# Editing an antibody Fv against peroxisomal membrane associated protein 20

The starting design was an antibody Fv set against a largely helical patch of peroxisomal membrane associated protein 20 from Leotiomyceta, possibly one domain of it. All structures were computed, and every outcome was a prediction drawn from them, not a measurement.

Target: MTLRRKMLTMIPISRPTYFAARRILSAHETSFRERFHKSSATMVKVGDTIPNVELFEGAPDKKVDIGKELSSGKGLIVTIPAAYSPHCTASHIPGYIANPKLKDAGKVFVVSINDPFVMKAWSEQLDPEYKSGIRYLGDVHGELIKALDLEFDSKAIFGVNRSKRAAIRVQDGKVESFEVEPDNVGVSVTAAEKILA

Starting Fv: VH: QVHLVQSGAEVKEPGSSVTVSCKASGGSFSFLQTSWVRQAPGQGLEWMGGILPSSGAATSAQRFQGRVTFTADESTTTVYMDLSSLRSDDTAVYYCAREKLVEMKSIPLAYLFTIGSWGQGTLVTVSS VL: EIVMTQSPATLSLSSGERATLSCRASRSVGTLLAWYQQKPGQAPRLLIYDASTLETGFSARFAGSGSGTEFTLTISSLQSEDSAIYYCQQSLYSPLYTFGQGTKVEIK

Folding the sequences together gives this model.
């Protein structure tokens, strides 16, 4: 008969639970959760700090720390699946460029998991001379998109994971509100007329 | 060429449900949205909703929310519309329609989606 | 929801006349507007996309124009085979499309 010795002392130690950083929702919580239920286990949440991540603005030697840029004042991050993709090019971003309320949104960044050369070529076609004031950033390593939990499996189309289409309102470096497309790629809740209303 | 073949006409009692199928051949099935559009006798086109088969994500027009479900089966390249709690004013021809990509004229090498191909339509009659 | 409004409801013209159909969007849709032709007993056919680009297989008698909220379909010399109902449709907010109520074109 094998005796097993077991320590009988219970130590009331709470292990740190793995914290899903993006779970606090505003008064719109039920609608937002219903939209996410099909596609994501973790979501960006109100109050999250925009991380200090270097993104690329038009060239490999032109780096922008988005957390620093948004650390004070009002801002908007619009994430897209890909530069040159049909919805991004035909409707989504042109809607922001043309909207007269864009000037009231603070610092506006369009972010995609693309290299800075593709981002520059694409953004120059949409926004000649960058007259809108929008800044176009490549998240070359996907670091911001992963930190915001906006990555989705798009390997069948793009060969790599990409960003969900989302719009994130920022105040003093923190997420104030956000919308994420329920199908990851369509233009509905993130349309400029809804976000800039 | 994209071809969309729909299931046959149905006669239904009020309060029942109907399933209309739409089998696609040609073109991309998974990465193009399929929309459902109905047309009551003598009336215009009414967009009901759509589905992107690759993600299974579906959207319904507000007036059909809670009554309509869209599903896709990639193995058979078939999209389904299920409409429940049928009423006499649901009597209509139901069309499936598939998006296609077309080039924009204004931005070289850029594309947009448009509804390109339509199924033949399925008459659903809800008897009073 | 973007409401699309067409006028007139019916357009009765003689063969060879110029038909002008109007479509108004409740908010700007840029150039993301399509026109469909539907003949009796048939499914709709894509006629024009991107506001002004004619689909393959249609006569150059059909022309689309406009942007923003105001759009026009013109048939430069109406033929008997052009008798149909014409629908405009916005594609700005995929997947949330809407159609106009239609304009019936008929030869008197």
């Amino acid at each position: 008969m094998t005796l097993r010795r077991k320590m009988l002392t219970m130590i009331p130690i709470s292990r740190p639970t793995y914290f899903a950083a993006r779970r606090i929702l505003s008064a719109h919580e039920t609608s937002f959760r219903e939209r996410f239920h099909k596609s994501s286990a973790t979501m960006v949440k109100v109050g999250d700090t925009i991380p200090n991540v270097e993104l690329f603005e038009g060239a490999p030697d032109k780096k922008v720390d988005i957390g620093k840029e948004l650390s004070s004042g009002k801002g908007l991050i619009v994430t897209i699946p890909a530069a040159y993709s049909p919805h991004c090019t035909a409707s989504h971003i042109p809607g922001y460029i043309a909207n007269p309320k864009l000037k009231d949104a603070g610092k506006v960044f369009v972010v995609s998991i693309n290299d800075p050369f593709v981002m520059k070529a694409w953004s120059e076609q949409l926004d000649p001379e960058y007259k809108s004031g929008i800044r176009y950033l490549g998240d070359v390593h996907g670091e911001l998109i992963k930190a915001l939990d906006l990555e989705f499996d798009s390997k069948a189309i793009f060969g790599v994971n990409r960003s969900k289409r989302a719009a994130i309102r920022v105040q003093d470096g923190k997420v104030e509100s956000f919308e994420v497309e329920p199908d990851n790629v369509g233009v509905s809740v993130t349309a400029a007329e809804k976000i800039l209303a | 060429q994209v071809h969309l073949v729909q299931s046959g006409a149905e006669v239904k009692e009020p309060g029942s449900s109907v399933t209309v199928s739409c089998k696609a051949s040609g073109g991309s099935f998974s990465f193009l949205q399929t929309s459902w559009v109905r047309q009551a006798p003598g009336q215009g086109l009414e967009w009901m909703g759509g589905i992107l088969p690759s993600s299974g994500a579906a959207t319904s027009a507000q007036r059909f929310q809670g009554r309509v479900t869209f599903t896709a089966d990639e193995s058979t390249t078939t999209v389904y519309m299920d409409l429940s709690s049928l009423r006499s004013d649901d009597t209509a021809v139901y069309y499936c329609a598939r998006e296609k990509l077309v080039e924009m004229k204004s931005i070289p090498l850029a594309y947009l989606f448009t509804i390109g191909s339509w199924g033949q339509g399925t008459l659903v009659t809800v008897s009073s | 929801e973007i409401v699309m409004t067409q006028s007139p409801a019916t357009l009765s013209l003689s063969s060879g006349e110029r038909a002008t159909l109007s479509c108004r969007a409740s908010r700007s849709v840029g150039t993301l507007l399509a026109w469909y032709q539907q003949k009796p007993g048939q499914a709709p056919r894509l006629l024009i996309y991107d506001a002004s680009t004619l689909e393959t297989g249609f006569s150059a008698r059909f022309a689309g124009s406009g942007s923003g909220t105001e759009f026009t379909l013109t048939i430069s010399s109406l033929q008997s085979e052009d008798s149909a109902i014409y629908y405009c449709q916005q594609s700005l907010y995929s997947p949330l499309y809407t159609f106009g109520q239609g304009t019936k074109v008929e030869i008197k």

Numbering runs sequentially along each chain, without an antibody scheme. H: and L: mark the binder's heavy and light chains; unprefixed residues are the target's.

CDR-H3 lay across Pro86, His87, Thr89 and Ala90 and reached Gln125, while H:Phe31 rested on Ala156 and Ile157. CDR-L3 hydrogen-bonded to His87, Ser91, Val187 and Glu193, and L:Arg27 formed a salt bridge with Glu193. Each mutant was compared with the template, the best design up to that point.

## Mutant 1: H:F31Q, H:Y111F, H:L112N

These edits were expected to weaken the complex greatly. H:Phe31 had covered Ala156 and Ile157, H:Tyr111 had met Pro86, and H:Leu112 had grazed Pro86 and Ala90. The mutant could not be placed reliably, so the cost of trading two hydrophobic side chains for amides remained conjecture.

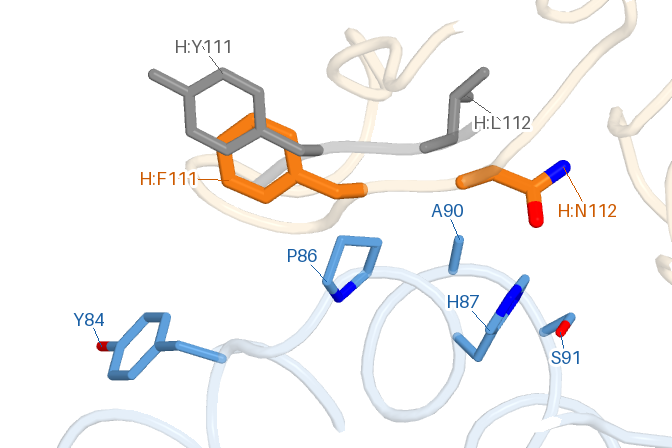
H:Y111F and H:L112N laid onto the template's pose near Pro86, His87 and Ala90, with old side chains gray, new ones orange and target residues blue. Only one of the repeated predictions is pictured each time, with dashes for its possible hydrogen bonds; the discussion ignores those that don't recur across predictions.

## Mutant 2: L:L92F

Predicted affinity rose sharply with L:L92F, which entered the template. Like leucine, phenylalanine lay against Ser91 and hydrogen-bonded to it through the backbone. The Fv shifted, and L:Ser94 gained another hydrogen bond to the Val187 backbone. The broad ring may have seated CDR-L3 better.

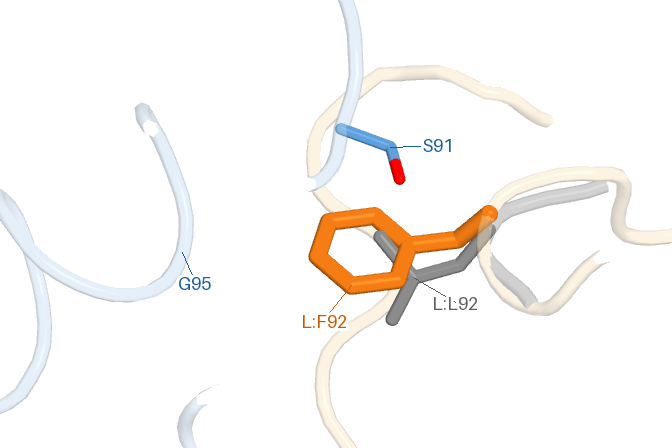
L:L92F beside Ser91 and Gly95.

## Mutant 3: H:A110L

In summary, H:A110L was a large predicted setback. Alanine had only brushed Thr89, and leucine yielded no dependable pose. The extra bulk may have been hard to accommodate.

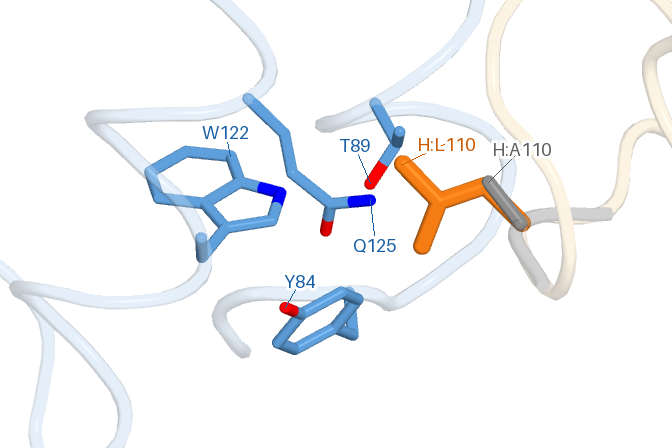
H:A110L laid onto the template's pose among Tyr84, Thr89, Trp122 and Gln125.

## Mutant 4: H:F113I, L:R27S, L:S94N

Modelled engagement of the target intensified, and this mutant became the template. H:Ile113 kept the packing on Pro86 and His87. L:Arg27 had lain against Glu193 but also near the like-charged Lys194; serine hydrogen-bonded to Glu193 without that repulsion. L:Asn94 retained its hydrogen bonds and added packing on His87 and Val187. No edit could be credited alone.

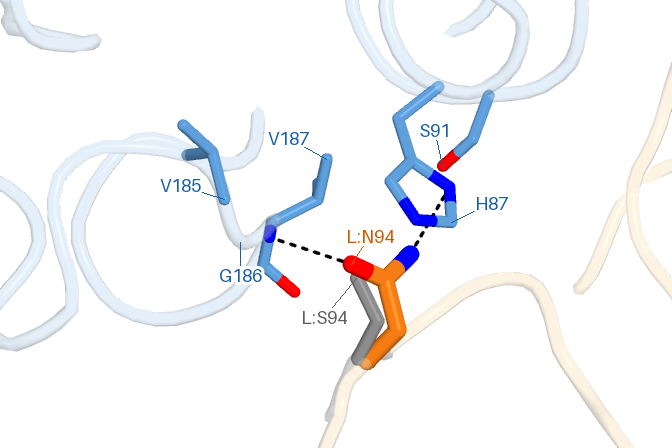
L:S94N near His87 and Val187, with the old binder laid onto the new pose.

## Mutant 5: H:P108T, H:Y111F, L:F92Y

This combination was a loss for predicted binding. H:Thr108 hydrogen-bonded to Gln125, which proline had scarcely reached, and H:Phe111 stayed marginal at Pro86. L:Tyr92 gained a hydrogen bond to Glu193 while L:Ser27 lost its own. The new polar contacts may not have repaid the cost of shedding water.

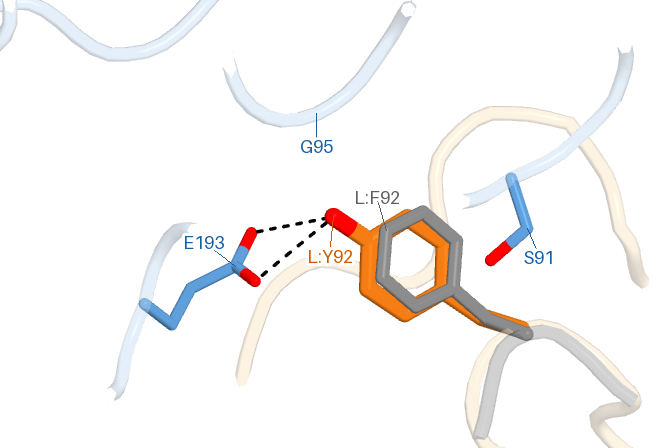
L:F92Y with Ser91, Gly95 and Glu193.

## Mutant 6: H:A110L, L:S27R, L:G30L

These edits were expected to weaken the complex. H:Leu110 now pressed against Tyr84, Thr89 and Gln125, and L:Leu30 reached Pro94, where glycine had made no lasting contact. L:Arg27 gave up serine's hydrogen bond to Glu193 and approached Lys194. Charge repulsion or bulk at H:110 could have outweighed the added packing.

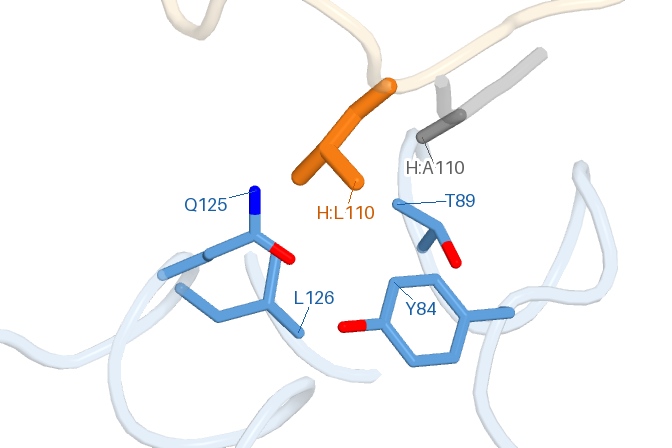
H:A110L among Tyr84, Thr89, Gln125 and Leu126.

## Mutant 7: H:Q33S, L:G30L, L:N94S

Computed affinity increased, and all three edits passed into the template. Neither residue at H:33 touched the target consistently. L:Leu30 again settled on Pro94, a plausible hydrophobic gain, though it was never tested alone. L:Ser94 kept the bonds to the Val187 backbone. The hydrogen bonds from L:94 to His87 and from L:Ser27 to Glu193 both lapsed, suggesting that neither was essential.

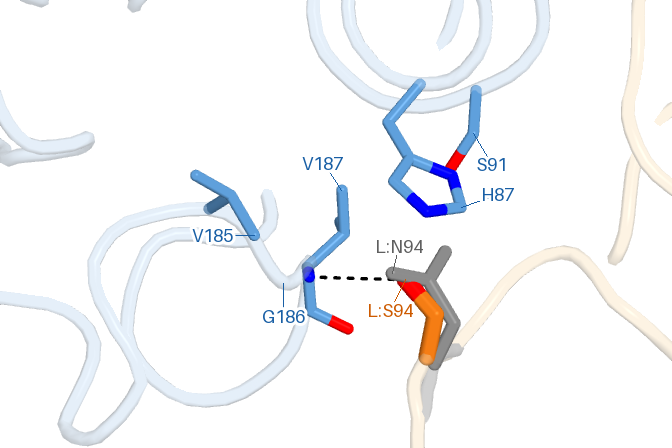
L:N94S beside His87, Gly186 and Val187.

## Mutant 8: L:F92T

On balance, L:F92T was a predicted setback. In this template L:Phe92 spanned Ser91 and Gly95. Threonine preserved the Ser91 contacts but fell short of Gly95. Glycine leaves an exposed stretch of helix that a flat ring can cover, which probably favored phenylalanine.

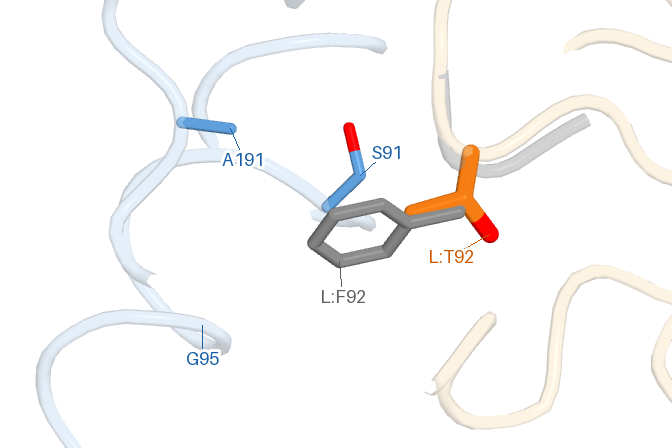
L:F92T with Ser91, Gly95 and Ala191.

## Mutant 9: H:I107L, L:S27R, L:V29I

Predicted engagement waned with these edits. H:Ile107 had contacted both Gln125 and Leu126, whereas leucine held only Gln125. L:Arg27 formed a salt bridge with Glu193, which serine had hardly touched, and L:29 remained without a regular partner. Losing the hydrophobic Leu126 contact may have mattered more than gaining an ion pair.

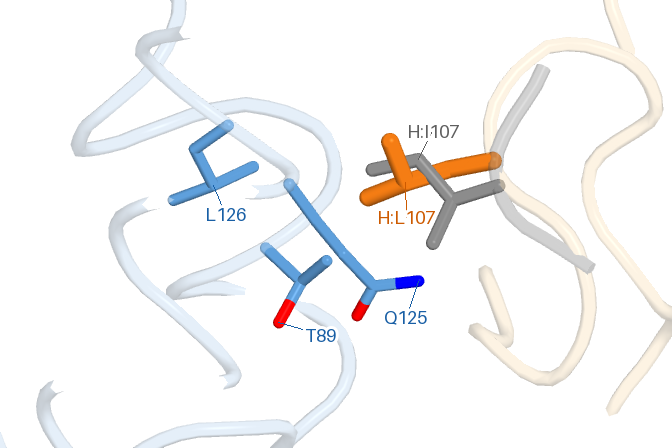
H:I107L near Thr89, Gln125 and Leu126, with the old binder laid onto the new pose.

## Mutant 10: H:F31W, H:I107L, L:L32H

Together these were a heavy loss for modelled binding. H:Trp31 kept Ala156 and Ile157, but H:Leu107 again missed Leu126. L:His32 occupied leucine's place on Ala90 and Ser91, adding a hydrogen bond to the Ala90 backbone. As the pose moved, L:Phe92 left Gly95, so weaker nonpolar packing was a plausible cause.

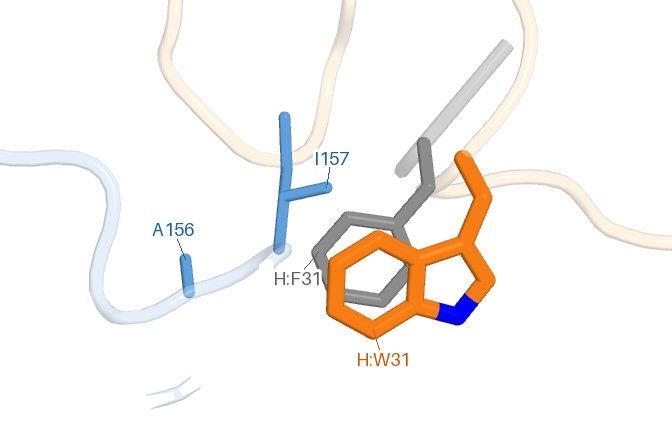
H:F31W against Ala156 and Ile157.

## Mutant 11: H:L101M, L:S27R, L:F92N

These edits were expected to weaken the complex severely. H:Met101 stayed on Pro86, and L:Arg27 paired with Glu193. L:Asn92 exchanged the ring's packing on Ser91 and Gly95 for another hydrogen bond to Ser91. As with threonine, a small polar side chain seemed a poor substitute.

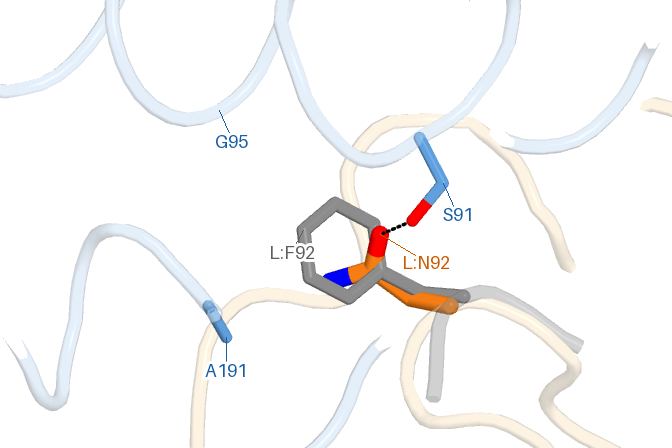
L:F92N with Ser91, Gly95 and Ala191.

## Mutant 12: H:F31M, L:S27K, L:F92P

Predicted affinity fell steeply. H:Met31 held Ile157 but released Ala156, while L:Lys27 formed a salt bridge with Glu193. L:Pro92 retained only the backbone bond to Ser91, and L:Ser94 lost one bond to Val187. Added heavy-chain contacts with Pro86, Thr89 and Asp183 apparently could not replace the two rings.

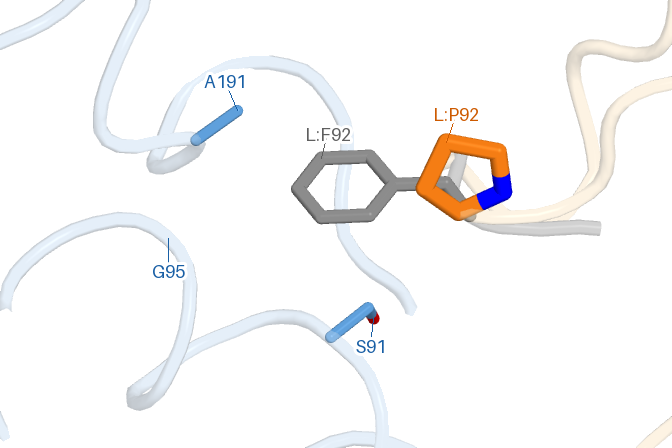
L:F92P with Ser91, Gly95 and Ala191.

## Mutant 13: H:I107N, H:I113Q, L:L30H

Overall, this was a major predicted setback. H:Asn107 lost Gln125 and only skimmed Leu126. H:Gln113 remained on Pro86 and gained a hydrogen bond to His87. L:His30 stayed on Pro94, but L:Phe92 slipped off Gly95. Polar groups probably suited these greasy contacts poorly.

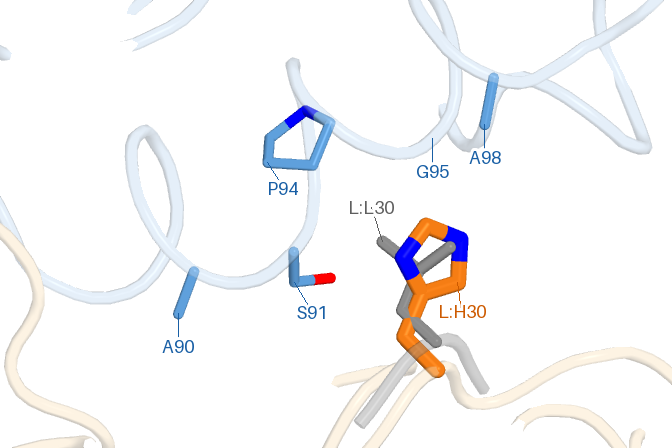
L:L30H near Ser91, Pro94, Gly95 and Ala98.

## Mutant 14: H:M104V, H:I107P, L:Y93W

Modelled engagement dropped drastically. The original residues had rested on Ala90 (H:Met104), Gln125 and Leu126 (H:Ile107), and Ala191 (L:Tyr93). No trustworthy pose emerged, so contacts could not distinguish among a shortened side chain, a constrained loop and an enlarged ring as causes.

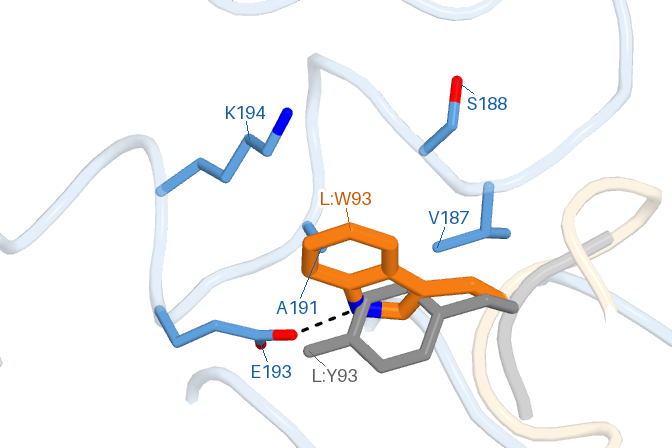
L:Y93W near Val187, Ala191 and Glu193.

## The resulting design

Mutant 7 was the best overall, with a confidently modelled interface and far better predicted binding than the start. It carried H:Q33S, H:F113I, L:R27S, L:G30L and L:L92F; L:94 had returned to serine.

Final Fv: VH: QVHLVQSGAEVKEPGSSVTVSCKASGGSFSFLSTSWVRQAPGQGLEWMGGILPSSGAATSAQRFQGRVTFTADESTTTVYMDLSSLRSDDTAVYYCAREKLVEMKSIPLAYLITIGSWGQGTLVTVSS VL: EIVMTQSPATLSLSSGERATLSCRASSSVLTLLAWYQQKPGQAPRLLIYDASTLETGFSARFAGSGSGTEFTLTISSLQSEDSAIYYCQQSFYSPLYTFGQGTKVEIK

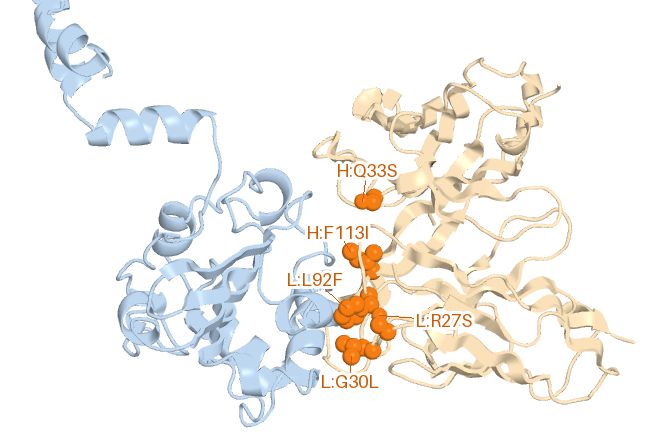
The whole final complex, with the target pale blue, the binder pale orange and side chains that differ from the start as orange spheres.

## What this target wants

The predictions favored hydrophobic cover over the surface from Pro86 to Gly95. The clearest preference was phenylalanine at L:92, over Ser91 and Gly95. Around it, the best design placed L:Leu30 on Pro94, L:Leu32 on Ala90 and Ser91, H:Met104 on Ala90, and H:Leu101 and H:Ile113 on Pro86. At the edges, H:Ile107 reached Gln125 and Leu126, H:Phe31 covered Ala156 and Ile157, and L:Tyr93 met Ala191. The persistent hydrogen bonds involved backbone atoms, joining L:92 to Ser91 and L:94, as serine or asparagine, to Val187.

The predictions disfavored small or polar replacements at L:92 and leucine in place of H:Ala110. On evidence from combined edits only, they also argued against replacing H:Ile107 or H:Phe31, making the hydrophobic contacts polar, and restoring a positive charge at L:27, where Lys194 lies near Glu193. Added hydrogen bonds and salt bridges repeatedly failed to rescue mutants that had lost nonpolar packing.